Tuning a minibinder against an IrrE N-terminal-like domain

The target is a protein containing an IrrE N-terminal-like domain, and the sequence here may be just one domain of it. The binding site combines an exposed strand edge, the helix before it and a neighboring hydrophobic patch.

Target: MDNVLQWLMNYCLDNDIGVVYKNDLPPTAPSDSWCNPKLVIFNGNYYKPNEKPFMLAHEIGHVIEGNPEFYHLAYLGREKGEFSANRFAINLLRIYCSENDIHYSTYYDFAKAFAIPKQQYYVLDFVFNSRPNPISYRPQ

Starting 75-residue minibinder: MSNLLIVSENALNGRDFSNPEEIVEFIRREKPDVLSPDARGYRFRDEDGRVYVIVAPSLEEALAAKEPGAELLDQ

Structure prediction before any mutation:
Amino acid sequence: MDNVLQWLMNYCLDNDIGVVYKNDLPPTAPSDSWCNPKLVIFNGNYYKPNEKPFMLAHEIGHVIEGNPEFYHLAYLGREKGEFSANRFAINLLRIYCSENDIHYSTYYDFAKAFAIPKQQYYVLDFVFNSRPNPISYRPQ
Amino acid sequence: MSNLLIVSENALNGRDFSNPEEIVEFIRREKPDVLSPDARGYRFRDEDGRVYVIVAPSLEEALAAKEPGAELLDQ
């Protein structure tokens, strides 16, 4: 687990994404991100340490794929942003696994290893069992 | 434990922040509630040659947060 957090931090450095380790947040507080400047606000005090890699990867997804106007405008925009960030996070963790010769028998074993919440398993099905995402809508 | 920022030297709008204090000033201007008043930037070079800045309230905290093998650079 520590290797994957370090790998994600290196990904941020390579992509000019700043990471703020917030140590004054409640243990249950979510992480957050900004698109300009490119910053991830990471809850270093999070109470579920096994969820930290997916949580960090999710916020990286918001930075890379998010649109600030789209993200803040409506609940529908927020839902599209969350699906996109979760898909990004899953694919980023798959790259980590591939680069480190980590292979799982099923994508449920993958999800268990990264403590991906069961509420997000429909995203796993989309990523592992479906065609590439339909034409994505990404306004400036 | 204090809030820390870890960012590449070339981060934030593609600027080359050769002076860590410029990074701190930029963050305070753009996001004034993120950093402590005592925070300063500390420059490091990792084993792969990447240069990055840790914004921390003390050198001790910056040194605790850096990657193993990374070396502090002159400001």

At the start, the binder's first strand pairs with the target's, through backbone hydrogen bonds from L4 and I6 to target Y21 and V19. The binder's first helix lies against target P37 and L39, while its third strand meets the target's helix around L13.

All structures and binding effects here are computed rather than measured, so they may be mistaken. Each mutant is compared with its parent, the best design so far, and mutations are always in the binder.

1. With A11E, the predicted interaction is undermined. The small loop alanine rests against target D16, whereas the glutamate cannot be placed with confidence. A larger, negative side chain may be unwelcome so near an aspartate, though that is only an inference. The parent stays.

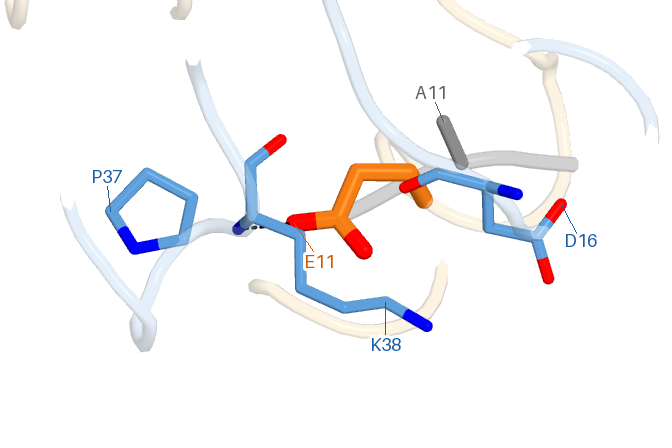
A11E near target D16, P37 and K38, with the old side chain in gray, the new one in orange and target residues in blue. Here and below, any dashes link polar atoms that lie close in one sampled model; the text counts only contacts that most of the models share.

2. For E67R, predicted affinity improves. The loop glutamate only grazes target N10 and L13, but arginine lies against target Q6 and hydrogen-bonds to N10. Its length and hydrogen-bond donors plausibly suit the polar side of this helix. E67R is carried forward.

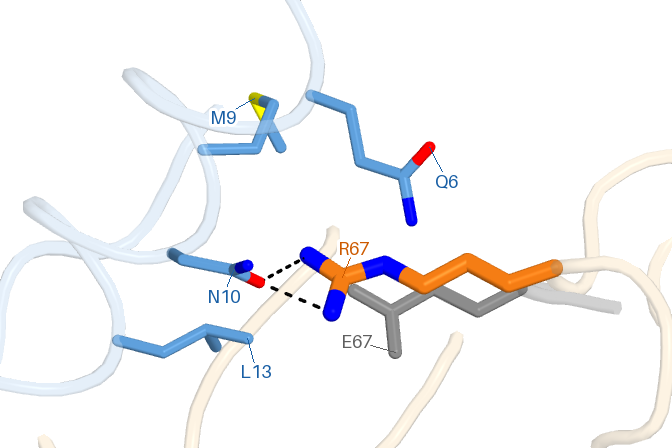
E67R with target Q6, M9, N10 and L13.

3. The binder with L5A and E30F is a stronger predicted hit than its parent. On the first strand, leucine covers target G18, V19 and V20, while alanine keeps only V20. In the first helix, glutamate touches just target P37, while phenylalanine spans W34, P37 and L39. An aromatic ring on that hydrophobic patch is an appealing explanation, but this mutant cannot separate the two mutations. Both are kept.

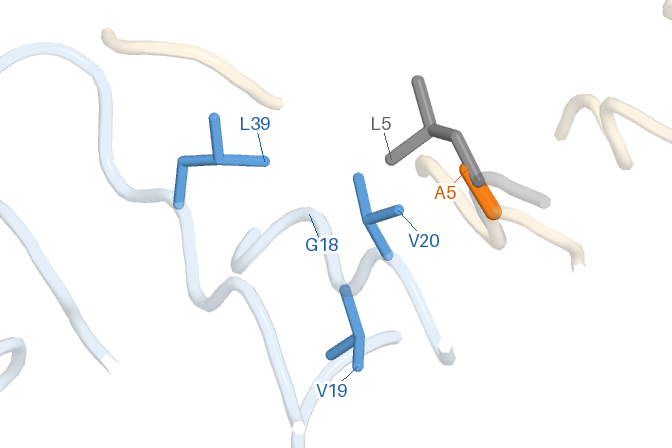
L5A with target G18, V19, V20 and L39.

4. The I6H mutant is judged a far worse binder in the prediction. Histidine preserves the backbone pairing with target V19 and the contact with M9, but loses isoleucine's contact with L13. A polar ring probably fits poorly among these greasy side chains, and isoleucine is also the better strand former. The parent stays.

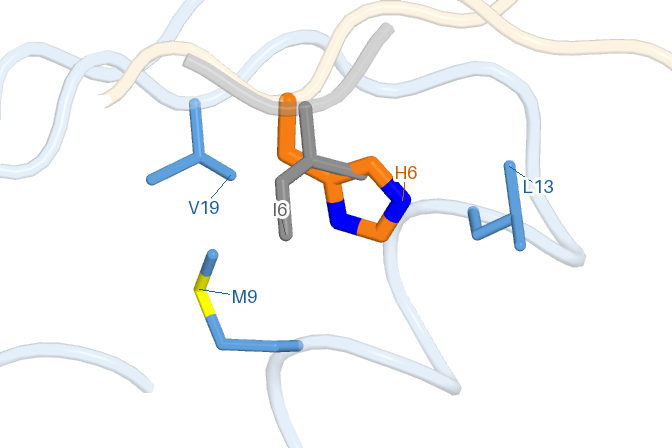
I6H with target M9, L13 and V19.

5. L12K and F30E together severely undermine the modelled interaction. The loop leucine touches target P37 and L39, whereas lysine merely brushes D16. Going back to glutamate at position 30 retains target W34 but gives up P37 and L39. Both mutations put a charge where a hydrophobic side chain covered the patch, so neither can be blamed alone, and neither is kept.

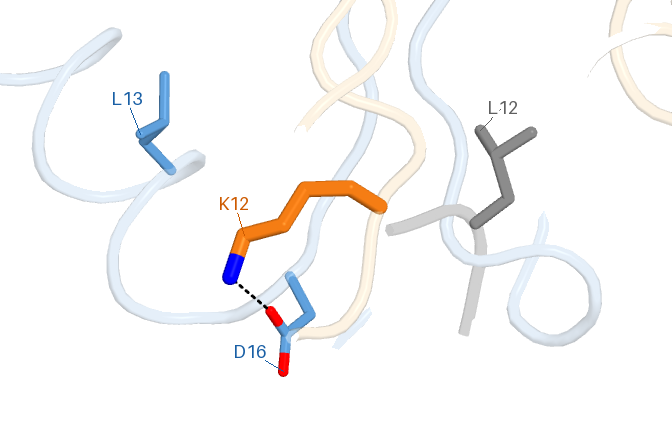
L12K with target L13 and D16, the old binder overlaid on the new pose.

6. Predicted affinity for F26A is compromised. The phenylalanine, a helical turn from F30, sits against target P37, and alanine makes no lasting contact with the target. Binder N13 also loses its hold on target C35, N36 and P37. Aromatic rings stack well on proline, which may be what is missed here. F26 stays.

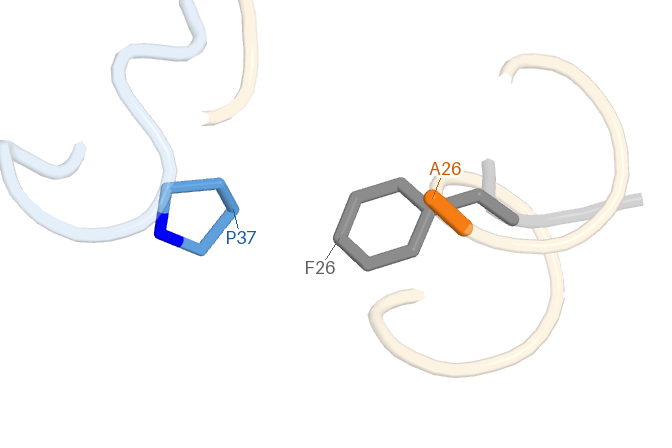
F26A with target P37.

7. The Y52K binder is a weaker predicted hit than its parent. Both side chains reach from the third strand to target L13, so the contact itself does not explain the drop. A flat ring may shield the leucine better than a flexible, charged chain does. Binder R67 also loses a hydrogen bond to the backbone of target N10. Y52 stays.

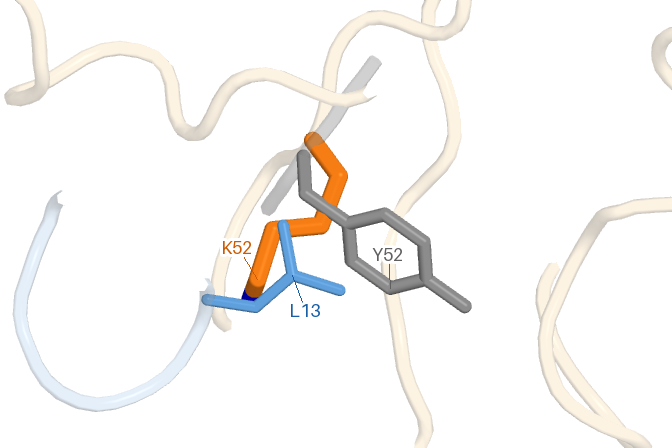
Y52K with target L13.

8. Set against the parent, F30W is predicted to bind worse. Tryptophan touches the same target W34, P37 and L39 as phenylalanine. Nearby, however, binder L12 leaves target P37, and binder N13 loses target C35 and N36. The larger ring may crowd that neighboring loop without covering anything new. F30 stays.

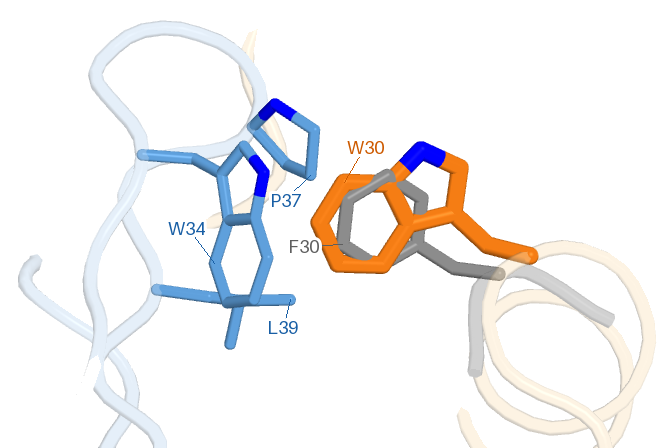
F30W with target W34, P37 and L39.

9. Due to K31P, the computed interaction is badly undermined. The lysine, just past the first helix, lies along target W34 and I41, while proline hardly reaches W34 and misses I41. Lysine's long hydrocarbon stem seems to serve as hydrophobic packing here, and proline may also distort the loop. The mutation is dropped.

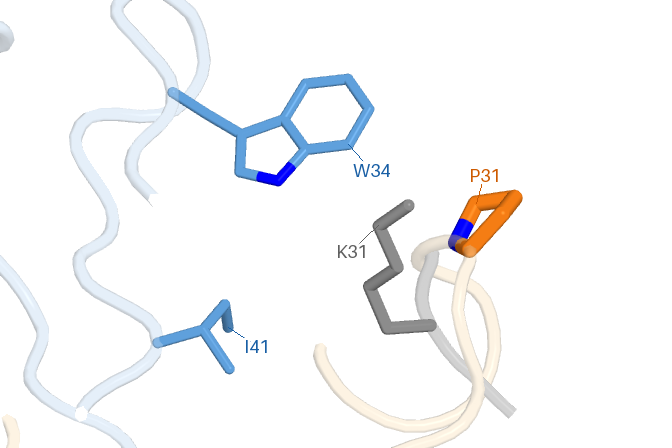
K31P with target W34 and I41.

10. N10E improves predicted affinity. The binder's loop asparagine scarcely meets target D16, while glutamate settles against it. Two neighboring acids are hardly an obvious gain, so the cause may lie in the surrounding rearrangement. Binder A11 now contacts target I17 and forms a backbone hydrogen bond with K38, and binder V7 touches target G18, although binder L12 leaves target P37 and L39. N10E is carried forward.

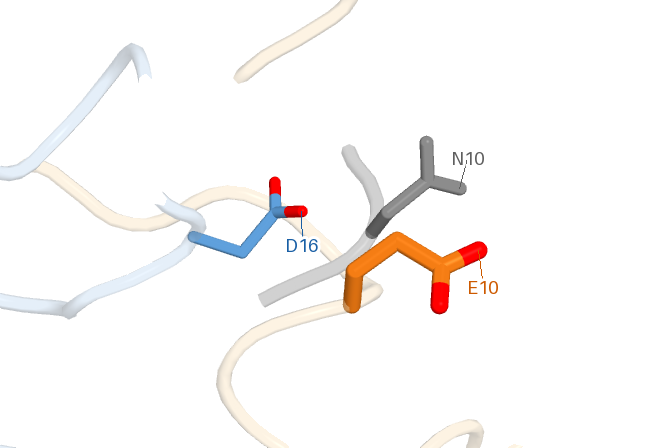
N10E with target D16.

11. With F30L, the binder is a weaker hit in the model. Leucine still touches target W34 and P37 but falls short of L39, and a new salt bridge between binder K31 and target D32 does not make up the difference. Taken with the tryptophan result, this suggests the patch selects for size and shape as well as greasiness. The parent stays.

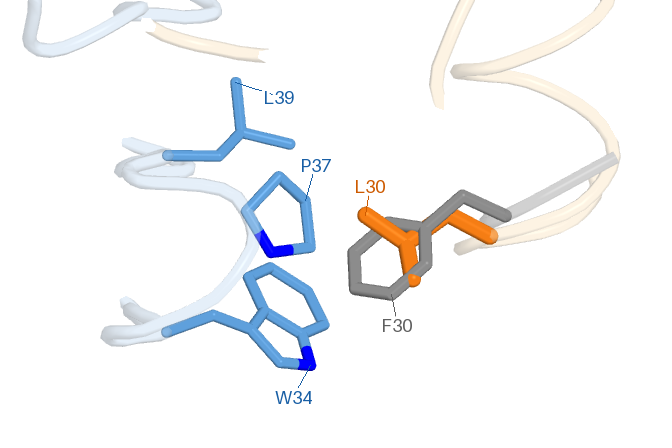
F30L with target W34, P37 and L39.

12. The S8T mutant is predicted to bind better than its parent. Serine and threonine both hydrogen-bond to target D16, and the contacts show no change to account for the gain. Threonine's extra methyl group may steady the backbone where the first strand turns into a loop. S8T is kept.

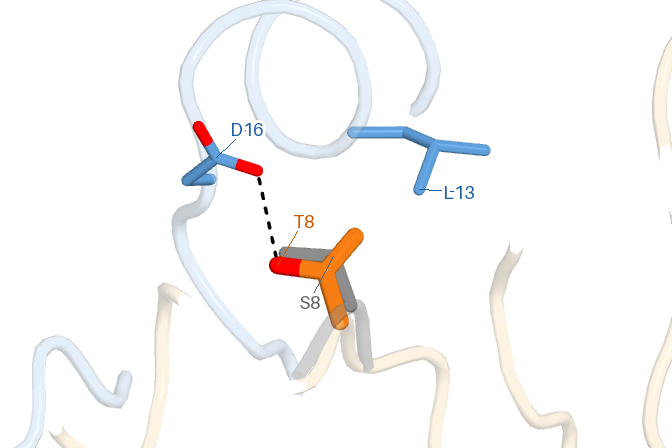
S8T with target L13 and D16.

13. With K31P and R67Q combined, the predicted interaction is greatly weakened. Proline again loses target I41 and most of the contact with W34. In this parent, R67 hydrogen-bonds to the backbone of target N10, touches L13 and forms a salt bridge with D14, and glutamine keeps only L13. Since K31P alone was very costly in an earlier parent, the share due to R67Q is unknown. Both are dropped.

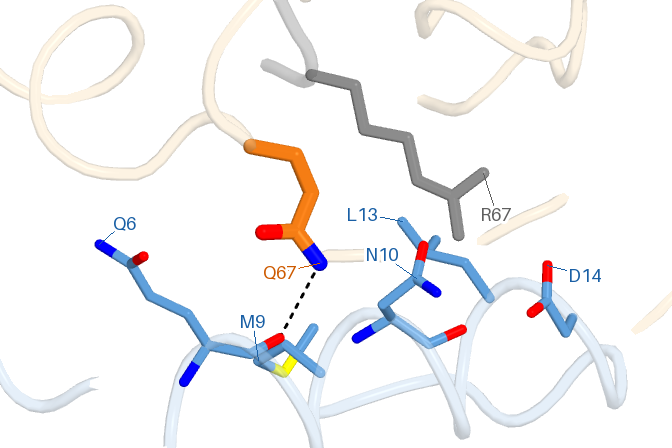
R67Q with target Q6, M9, N10, L13 and D14.

14. For S2V, predicted affinity is essentially unaltered. Near the binder's N-terminus, serine and valine alike only skim target Y21 and N23. A few hydrogen bonds appear elsewhere without changing the outcome, and this side chain seems too peripheral to matter much. The parent keeps its serine.

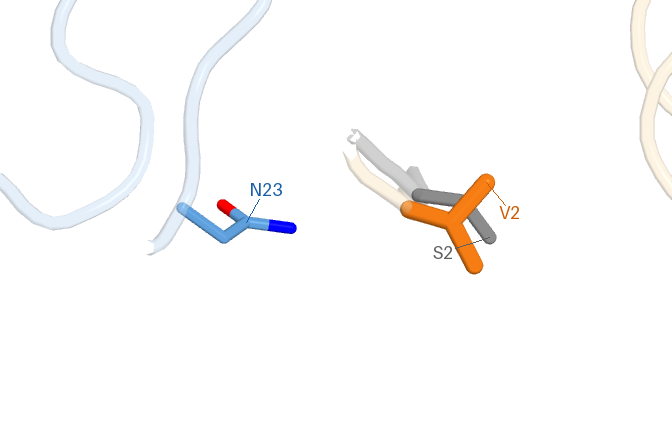
S2V with target N23.

15. F30L, now in the parent carrying S8T, gives a weaker predicted hit. As before, leucine holds target W34 and P37 and loses L39. This time no other contacts shift, which strengthens the inference that phenylalanine's reach across the patch matters. F30 stays.

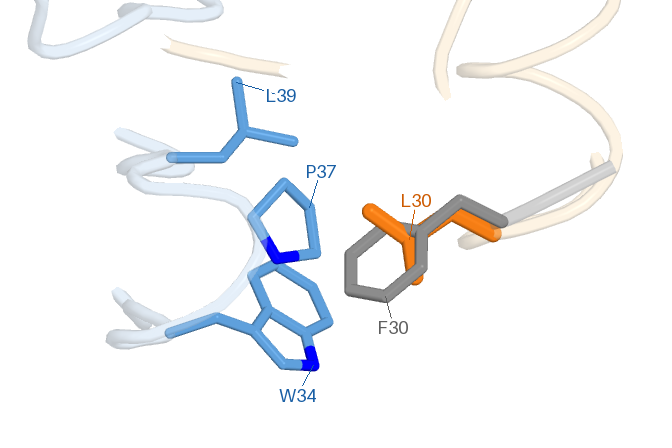
F30L with target W34, P37 and L39.

16. The computed binding of R67Y is judged worse than the parent's. Tyrosine keeps the hydrogen bond to the backbone of target N10 and lies against N10 and L13, but cannot form the salt bridge with D14. That points to a role for the positive charge, although binder I6 and A11 also lose contacts with target L13 and D16, respectively. R67 stays.

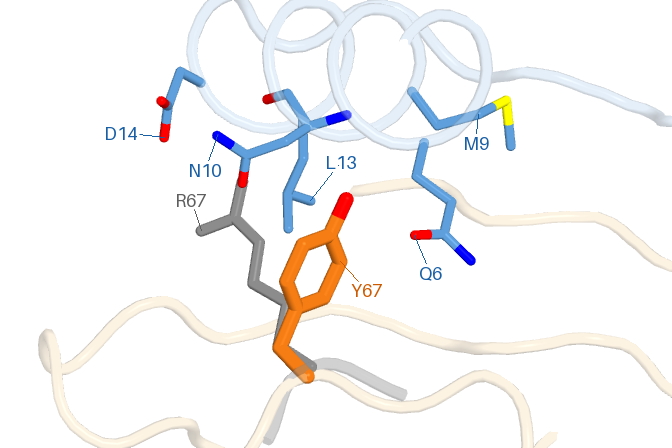
R67Y with target Q6, M9, N10, L13 and D14.

17. V34I leaves the modelled interaction about undisturbed. Both loop residues touch target I41 and hydrogen-bond to target K22 through the backbone. Isoleucine also leans against K22, with no evident benefit, so either branched hydrophobic side chain seems adequate. The parent keeps its valine.

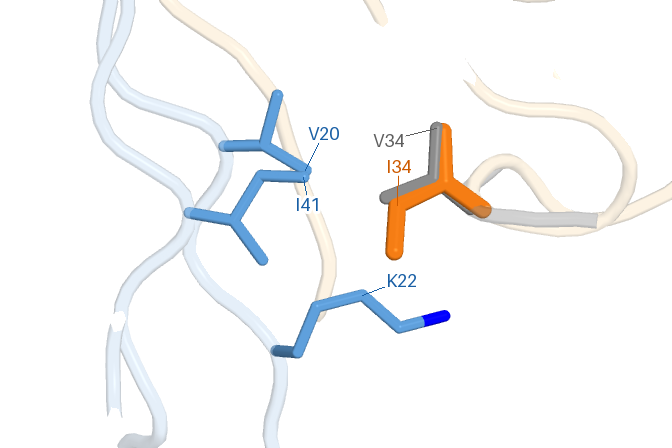
V34I with target V20, K22 and I41.

18. Predicted affinity for T8V is heavily compromised. Valine has nearly the shape of threonine and touches target L13 and D16, but it has no hydroxyl to hydrogen-bond with D16. Binder V7 and A11 also lose contacts, and binder E10 now sits close to the like charge of target D16. The hydroxyl, shared by serine and threonine, probably satisfies that aspartate and organizes the loop. T8 stays.

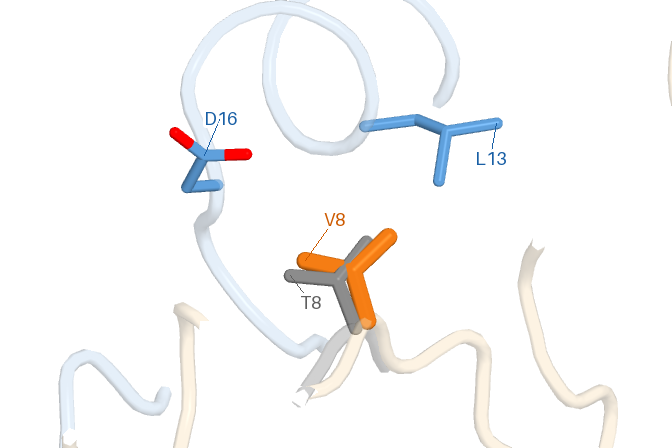
T8V with target L13 and D16.

The best design overall is mutant 12, which carries L5A, S8T, N10E, E30F and E67R. It is predicted to bind far better than the starting design, and its interface is modelled with confidence.

Final design: MSNLAIVTEEALNGRDFSNPEEIVEFIRRFKPDVLSPDARGYRFRDEDGRVYVIVAPSLEEALAAKRPGAELLDQ

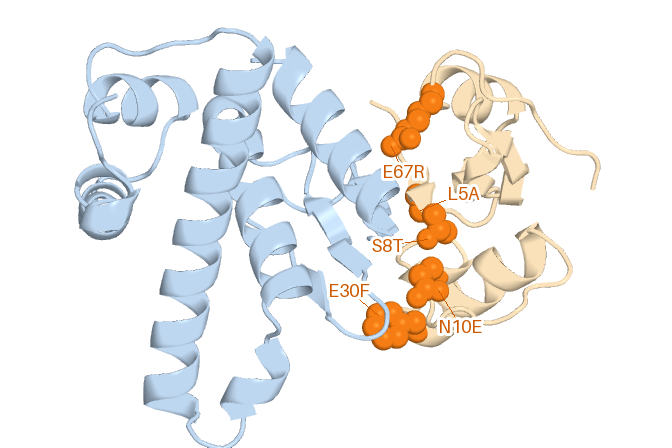
The final complex, with the target in pale blue, the binder in pale orange and side chains that differ from the start as orange spheres.

So what does this target want? The predictions favor a binder strand paired with target V19 and Y21, with hydrophobic cover for target L13 from binder I6 and Y52. On the patch formed by target W34, P37, L39 and I41, they favor phenylalanines at binder positions 26 and 30 and the long side chain of K31. At position 30, phenylalanine fares better than either the smaller leucine or the larger tryptophan.

The favored polar contacts are a hydroxyl at binder position 8 for target D16, with threonine ahead of serine, and an arginine at 67 for target N10 and D14. Glutamate at binder position 10 is also preferred, possibly for its effect on the loop. Positions 2 and 34 tolerate the substitutions tried, and alanine at 5 is never tested alone.

The predictions argue against histidine at 6, valine at 8, glutamate at 11, alanine at 26, proline at 31, lysine at 52 and tyrosine at 67, and against charging positions 12 and 30 together. Broadly, they favor covering the target's hydrophobic surfaces with side chains that fit, while giving its two aspartates at the site polar partners.